The starting design was an antibody Fv modelled against a largely helical patch of an HxlR family transcriptional regulator from Bacteroidota.

Target sequence: MYERKLPVNLDCGLHLFMEVMNGKWKINLIWCIHSGIRRPGELQRKIPKASRRLLDTQLNQLVEHGILFKSRFDQLPLKVEYTLTPLGQTLIPIIELTAQWGEDHRGVLEPLFT

Starting design: VH: QVQLQESGPGLVKPSETLSLTCTVSGFSVSNYDWHWVRQAPGKGLEWLGVIDTDRDTLYNTPFTSRLTISVDTSKNQFSLKLSSVTAADTAVYYCAREFRGYLDHWGQGTLVTVSS VL: EIVLTQSPDFQSVTPKEKVTITCRASQSAYTNLHWYQQKPDQSPKLLIKHANMLHSGIPSRFSGSGSGTDFTLTINSLEAEDAATYYCQQNDAGIITFGQGTKLEIK

Predicted starting complex, target first:
């Protein structure tokens, strides 16, 4: 795992945002959880290109940064769910705007990657 | 620009299968989740089901034994089949595109009447 | 299944007044709650997404608020063209439910 950049620049809100969202799958995870997909196995099925270990790492980072709650239910089988915190919910409009930007420019962007 | 157009017979006999097709233009049907929603005359909106980009389906519980949603990528279409219809299935049927949890594009709707 | 209950079922309102429509969810929908307008013989039209985001092209007199179980659609200074039926909608892992609808008429 690549170690964090040294030092972290906290003087700019953009850098604070980037530190929280630094992870290839974090946007997808936040969105899936907003959509109602909250268990690790279900999240893996929605993001098959990511290893389960990488997803678990990024989920734990989002919990550490106050974006997600992790809930553990003592039942058989053991149930773990992730939900958005109030802070995490404030990211949804931002993620929606980034998604809308991609859709608005699909004609230009899509050919670049195919 | 995304456009959706429902097509199919407007009249279906009881006990037969209602079959509708939604033609998608402006985008590939493979890139989004697609829903069917209906509205009985004078009633509210009723969600029927969805087909996702992996062609997995989810159906509203009352319809799980009668409903099939499918995609035809070569024609850029998705379809609805509802078997064993009764007069209670008379409704305007809408196809719709999901984007990020909401339905941002709707077809204009087609009335299907179930009558002898 | 998350059940959405709207209030009121029907409201007759005067132009230029403020209108408030509520949607109560049987369990938390967080902010994954959206609002639609449907005029007679027309398809539903998206107004508000994610509880409080105005959809593109929708007049700024429309706004949404709430999270969890209690949500509100507000029309500030009602216009005649706003006479319609309004629906809330939630999405939980691909499963959609709609509220029963709120019909607004102009006095």
């Amino acid at each position: 795992m690549y170690e964090r950049k040294l030092p972290v620049n906290l003087d700019c809100g953009l850098h604070l945002f980037m530190e929280v969202m630094n992870g290839k799958w974090k946007i997808n995870l936040i969105w899936c959880i907003h959509s109602g997909i909250r268990r690790p196995g279900e999240l893996q099925r929605k993001i098959p290109k990511a290893s389960r270990r990488l997803l678990d790492t990024q989920l734990n980072q989002l919990v550490e940064h106050g974006i997600l709650f992790k809930s553990r239910f003592d039942q058989l089988p053991l149930k773990v769910e992730y939900t958005l915190t109030p802070l995490g919910q404030t990211l949804i409009p931002i993620i929606e705007l980034t998604a809308q930007w991609g859709e608005d420019h699909r004609g230009v962007l899509e050919p670049l990657f195919t | 620009q995304v456009q959706l157009q429902e097509s199919g017979p407007g009249l279906v006999k009881p006990s037969e299968t209602l079959s509708l097709t939604c033609t998608v233009s402006g985008f590939s049907v493979s890139n989004y989740d697609w829903h069917w929603v209906r509205q009985a005359p004078g009633k509210g909106l009723e969600w029927l089901g969805v087909i996702d980009t992996d062609r997995d389906t989810l159906y509203n519980t009352p319809f799980t034994s009668r409903l099939t949603i499918s995609v035809d990528t070569s024609k850029n279409q998705f379809s609805l089949k509802l078997s064993s219809v009764t007069a209670a299935d008379t409704a305007v049927y809408y196809c719709a595109r999901e984007f990020r949890g909401y339905l941002d594009h709707w077809g204009q709707g087609t009335l299907v009447t179930v009558s002898s | 299944e998350i059940v959405l209950t709207q209030s009121p079922d029907f409201q007759s309102v005067t132009p230029k007044e403020k209108v408030t429509i509520t949607c109560r969810a049987s369990q938390s929908a967080y902010t994954n709650l959206h609002w639609y307008q449907q005029k007679p013989d027309q398809s539903p039209k998206l107004l508000i997404k994610h509880a409080n985001m105005l959809h593109s092209g929708i007049p700024s007199r429309f706004s949404g608020s709430g999270s969890g179980t209690d949500f509100t659609l507000t029309i500030n200074s009602l216009e005649a063209e706003d006479a319609a039926t309004y629906y809330c909608q939630q999405n939980d892992a691909g499963i959609i439910t709609f509220g029963q609808g709120t019909k607004l008429e102009i006095k």

In this pose, VH R100 and Y102 and VL K49, H50 and M53 surrounded target E96. On one flank, VH Y32 and F99 met target E103; on the other, VL N32, D92 and A93 held the target's stretch from H34 to R38. Numbering runs sequentially along each chain. All structures and effects described here come from computational prediction, and real binding may differ.

## Candidate 1: VH 27 and 101

VH received F to I at position 27 and G to N at position 101. F27 had grazed target E103 and R106, and G101 had grazed target W31. The predicted effect was neutral, so the parent sequence stayed. N101 hydrogen-bonded to target S35, while I27 made no lasting contact. A gain and a loss may have cancelled, or both may have mattered little.

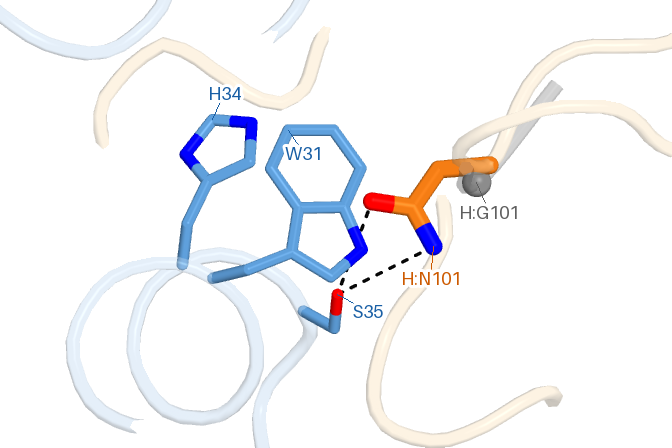
VH G to N at position 101, with the old residue in gray, the new in orange, and target W31, H34 and S35 in blue. Each close-up shows one of several predicted models, with close polar atoms joined by dashes; only those that persist from model to model count as bonds in the text.

## Candidate 2: VH 100

The substitution was R to A at position 100 of VH, where arginine had lain against target W31 and A99 and formed a salt bridge with E96. It was expected to hurt and was dropped. Alanine kept only the W31 contact, probably lacking both the reach and the charge for the others.

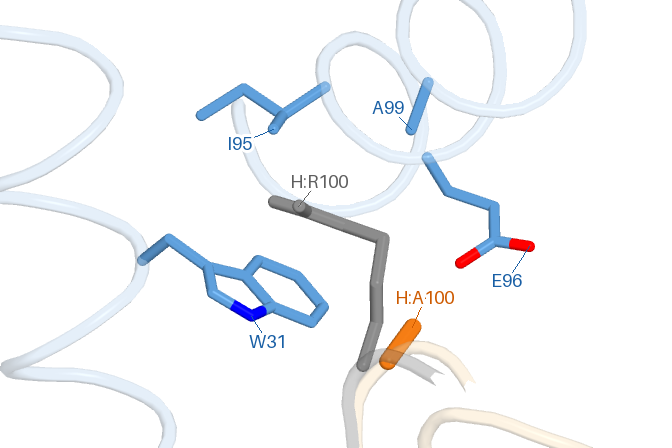
VH R to A at position 100, beside target W31, I95, E96 and A99.

## Candidate 3: VL 92

In VL, D to Y at position 92 replaced an aspartate paired with target R38. The predicted effect was strongly negative, and the parent sequence was retained. The candidate could not be placed reliably on the target, possibly because that salt bridge had anchored CDR-L3.

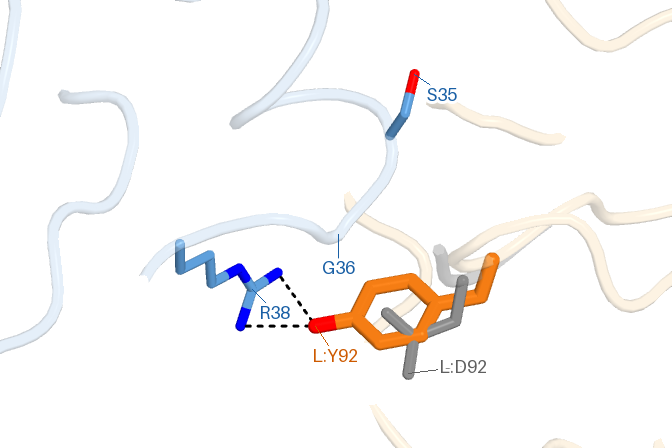
VL D to Y at position 92, beside target S35, G36 and R38.

## Candidate 4: VH 31 and VL 30

This candidate combined N to H at position 31 of VH with Y to G at position 30 of VL. N31 had only brushed target R106 and E110, while Y30 had rested on target R38 and T83. Expected to be a stronger binder, it became the parent sequence.

H31 lay against target R106 and hydrogen-bonded to E110, as suits a ring that is both flat and polar. G30 gave up the tyrosine's contacts, but neighboring VL T31 settled onto target Q89, perhaps given room by the glycine. Either substitution could have supplied the benefit.

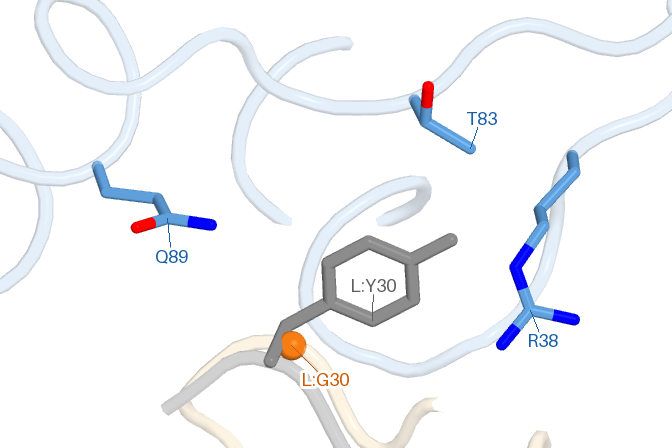
VL Y to G at position 30, beside target R38, T83 and Q89.

## Candidate 5: VH 100 and VL 92

R to M at position 100 of VH accompanied D to Y at position 92 of VL. The old residues had formed salt bridges with target E96 and R38, respectively. The pair was expected to hurt and was not kept. M100 fitted against target W31, I95, E96 and A99, and Y92 against target G36, but this packing apparently did not repay the lost charge pairing.

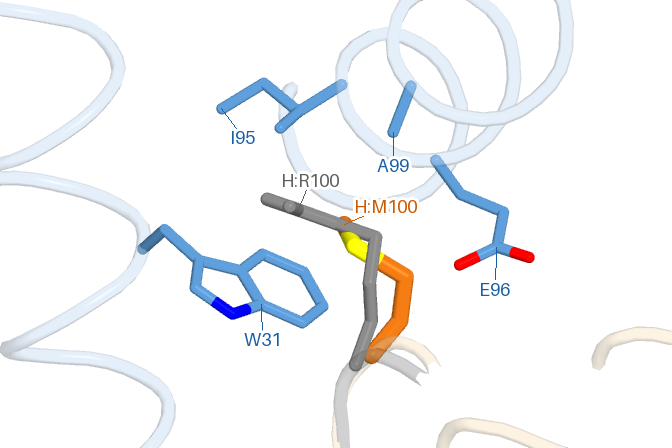
VH R to M at position 100, beside target W31, I95, E96 and A99.

## Candidate 6: VL 32 and 93

VL received N to H at position 32 and A to Y at position 93. N32 had hydrogen-bonded to the backbone of target H34, and A93 had shared a backbone-to-backbone hydrogen bond with target S35. A much weaker binder was expected, leaving the parent sequence in place. No dependable pose emerged. Backbone bonds require a close approach, which either larger side chain may have obstructed.

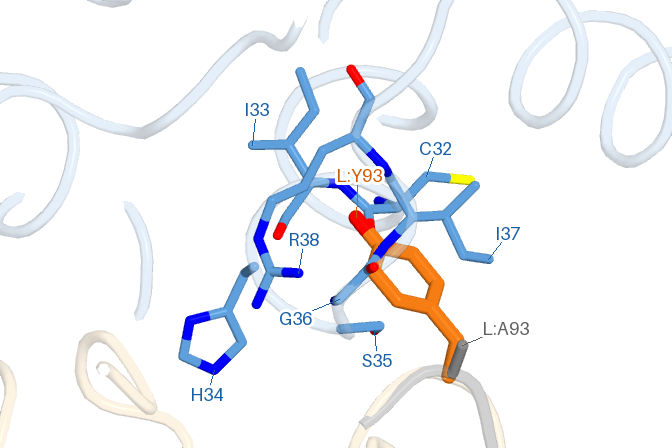
VL A to Y at position 93, overlaid on the earlier pose beside target C32 through R38.

## Candidate 7: VH 31 and VL 92

Here H to S at position 31 of VH joined D to H at position 92 of VL. H31 had engaged target R106 and E110, and D92 target R38. The predicted effect was sharply negative, and both were discarded. The binding geometry was uncertain, though loosening two separate edges of the interface is a plausible cause.

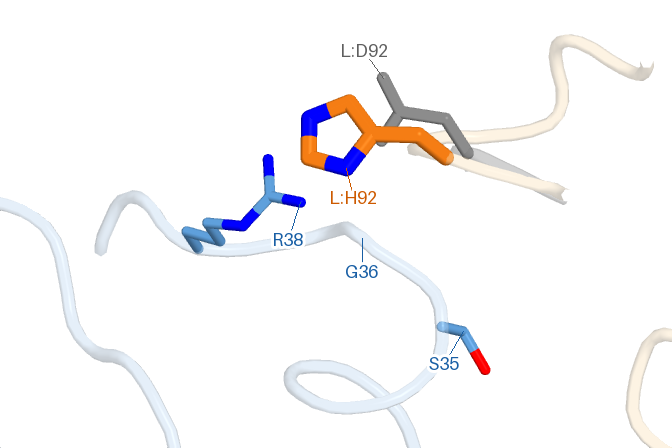
VL D to H at position 92, overlaid on the earlier pose beside target S35, G36 and R38.

## Candidate 8: VH 100 and VL 92

R to V at position 100 of VH and D to H at position 92 of VL replaced salt-bridge partners of target E96 and R38. Together they were expected to hurt badly, so neither was carried forward. The complex had no trustworthy arrangement. Both charge pairs were presumably lost, and short, branched valine may have covered the target's surface poorly.

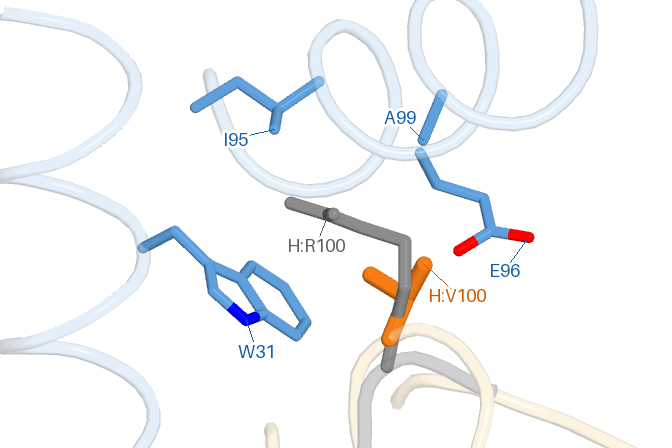
VH R to V at position 100, beside target W31, I95, E96 and A99.

## Candidate 9: VL 32

The lone substitution was N to T at position 32 of VL, where asparagine had touched target H34 and bonded to its backbone. This candidate was expected to be a far weaker binder and was set aside. Its placement was unresolved. Threonine is also polar, but its hydroxyl may not reach as far as the asparagine amide did.

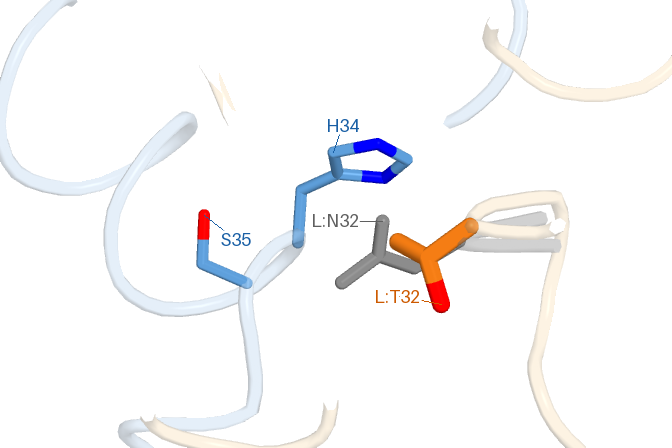
VL N to T at position 32, beside target H34 and S35.

## Candidate 10: VH 32 and VL 91

Y to N at position 32 of VH came with N to E at position 91 of VL. Y32 had leaned on target E103 and hydrogen-bonded to it; N91 had skimmed target S35. With a strongly negative predicted effect, the pair was dropped. No reliable pose was available to show whether losing the ring or adding a charge mattered more.

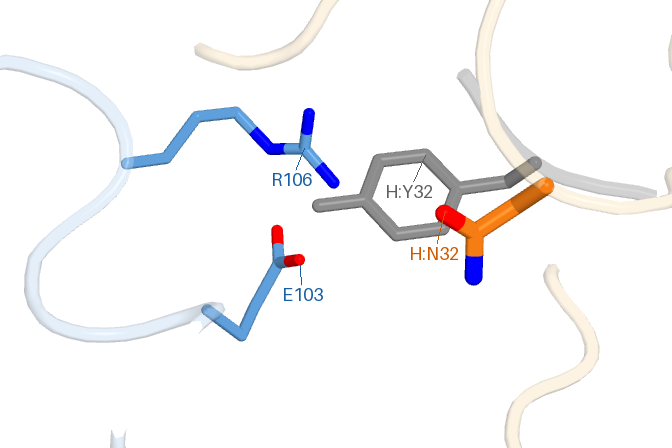
VH Y to N at position 32, overlaid on the earlier pose beside target E103 and R106.

## Candidate 11: VH 100 and VL 53

The substitutions were R to L at position 100 of VH and M to A at position 53 of VL. R100 had contacted target W31, E96 and A99, while M53 had covered target P93, E96 and L97. The predicted effect was negative, and the parent sequence stood. Leucine touched the same residues as arginine without the salt bridge, and A53 lost steady contact. Either loss could explain the decline.

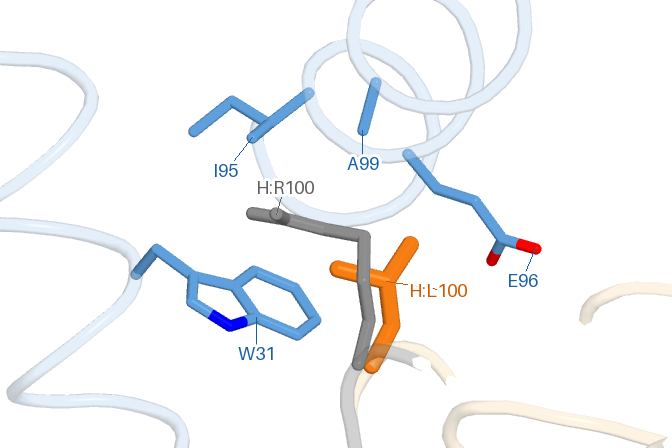
VH R to L at position 100, beside target W31, I95, E96 and A99.

## Candidate 12: VH 100 and VL 91

R to M at position 100 of VH was paired with N to Y at position 91 of VL. R100 had spanned target W31, E96 and A99, whereas N91 had scarcely reached target S35. The combination was expected to help and became the parent sequence.

M100 lay along the same target residues, and Y91 pressed against target S35. Flexible methionine probably substituted for the nonpolar stem of arginine, while VL K49 still offered E96 a positive charge. The contrast with candidate 5 suggests that the accompanying substitution mattered, although methionine was never tested alone.

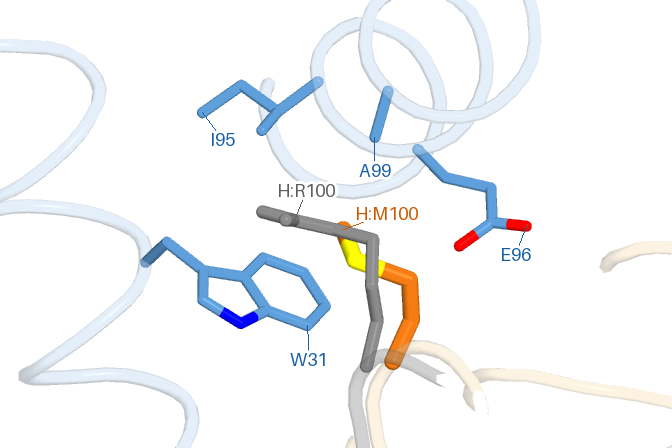
VH R to M at position 100, beside target W31, I95, E96 and A99.

## Candidate 13: VL 92

D to Y at position 92 of VL was tried on the new parent sequence, in which D92 only lightly touched target S35, G36 and R38. A weaker binder was expected, so aspartate stayed. Y92 rested on target G36. These contacts do not readily explain the loss, though even a loose attraction to R38 may have been useful.

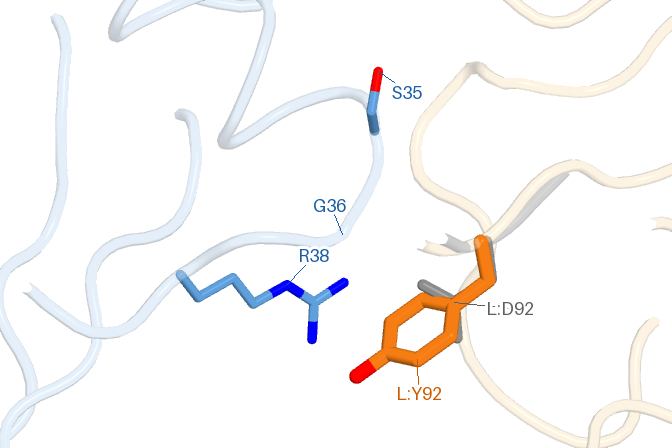
VL D to Y at position 92, beside target S35, G36 and R38.

## Candidate 14: VH 102

In VH, Y to W at position 102 replaced a tyrosine that had sat against target E96 and hydrogen-bonded to it. The substitution was expected to hurt severely and was not adopted. No convincing pose was found. Tryptophan is bulkier and lacks the hydroxyl, so it may have fitted poorly in the crowded space around E96.

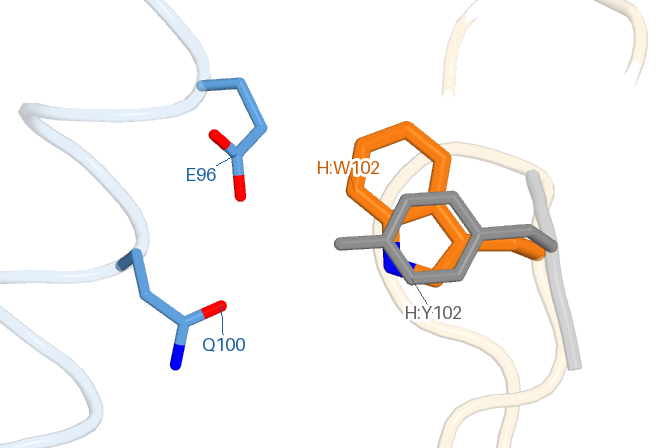
VH Y to W at position 102, beside target E96 and Q100.

## Candidate 15: VH 101

In VH, G to D at position 101 replaced a glycine that had no persistent target contact. The predicted effect was positive, and the substitution was kept. D101 nestled against target W31 and hydrogen-bonded to S35, while VL H50 gained packing with target H34 and lost its hydrogen bond to E96. The new contacts probably helped, but asparagine had also bonded to S35 in candidate 1 without a net gain. The W31 contact, the charge or the other sequence differences could account for that contrast.

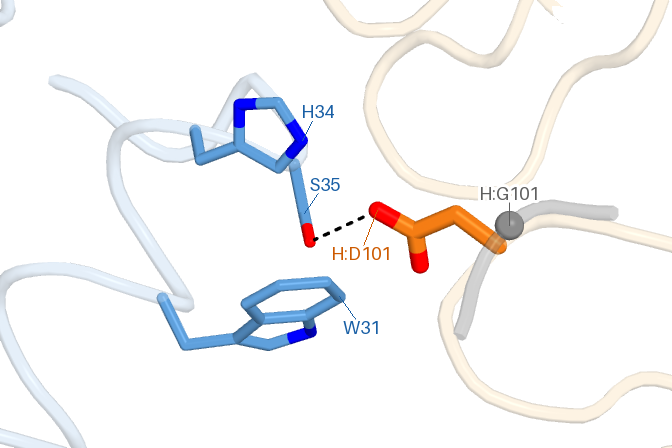
VH G to D at position 101, beside target W31, H34 and S35.

## The resulting design

Candidate 15 was the best overall and was expected to be a much stronger binder than the starting design. It carried VH H31, M100 and D101 with VL G30 and Y91, and its interface was predicted with confidence.

Final design: VH: QVQLQESGPGLVKPSETLSLTCTVSGFSVSHYDWHWVRQAPGKGLEWLGVIDTDRDTLYNTPFTSRLTISVDTSKNQFSLKLSSVTAADTAVYYCAREFMDYLDHWGQGTLVTVSS VL: EIVLTQSPDFQSVTPKEKVTITCRASQSAGTNLHWYQQKPDQSPKLLIKHANMLHSGIPSRFSGSGSGTDFTLTINSLEAEDAATYYCQQYDAGIITFGQGTKLEIK

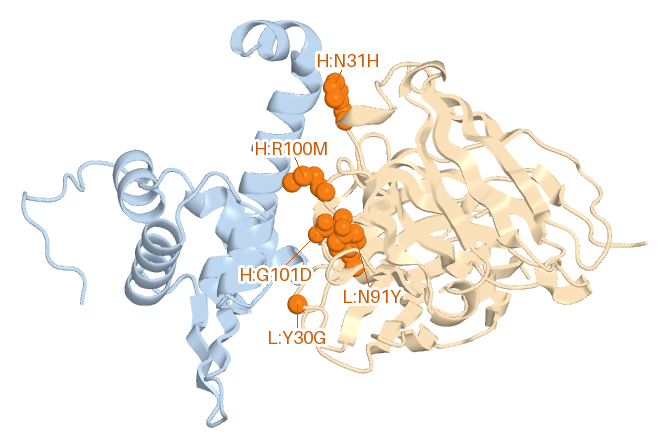
The whole final complex, with the target in pale blue, the binder in pale orange and side chains that differ from the start as orange spheres.

## What the predictions favored

At the center, the predictions favored enclosing target E96 with a hydrogen-bonding tyrosine at VH 102, lysine at VL 49 and methionine at VL 53. A long, flexible side chain at VH 100 suited target W31 and A99, with VL H50 nearby against W31 and H34. Toward target E103, R106 and E110, the interface used the rings of VH H31, Y32 and F99, plus a salt bridge from VH R97 to E103.

Along target H34 to R38, the preferred residues were asparagine at VL 32, tyrosine at VL 91 and aspartates at VL 92 and VH 101, with a small residue retained at VL 93. Each successful candidate built contacts at a position that had hardly been engaged.

The predictions argued against alanine at VH 100, tryptophan at VH 102, threonine at VL 32 and tyrosine at VL 92. Histidine at VL 32 or 92, bulk at VL 93, glutamate at VL 91, valine or leucine at VH 100, and smaller residues at VH 31, VH 32 or VL 53 were also disfavored, although these were tested only in pairs.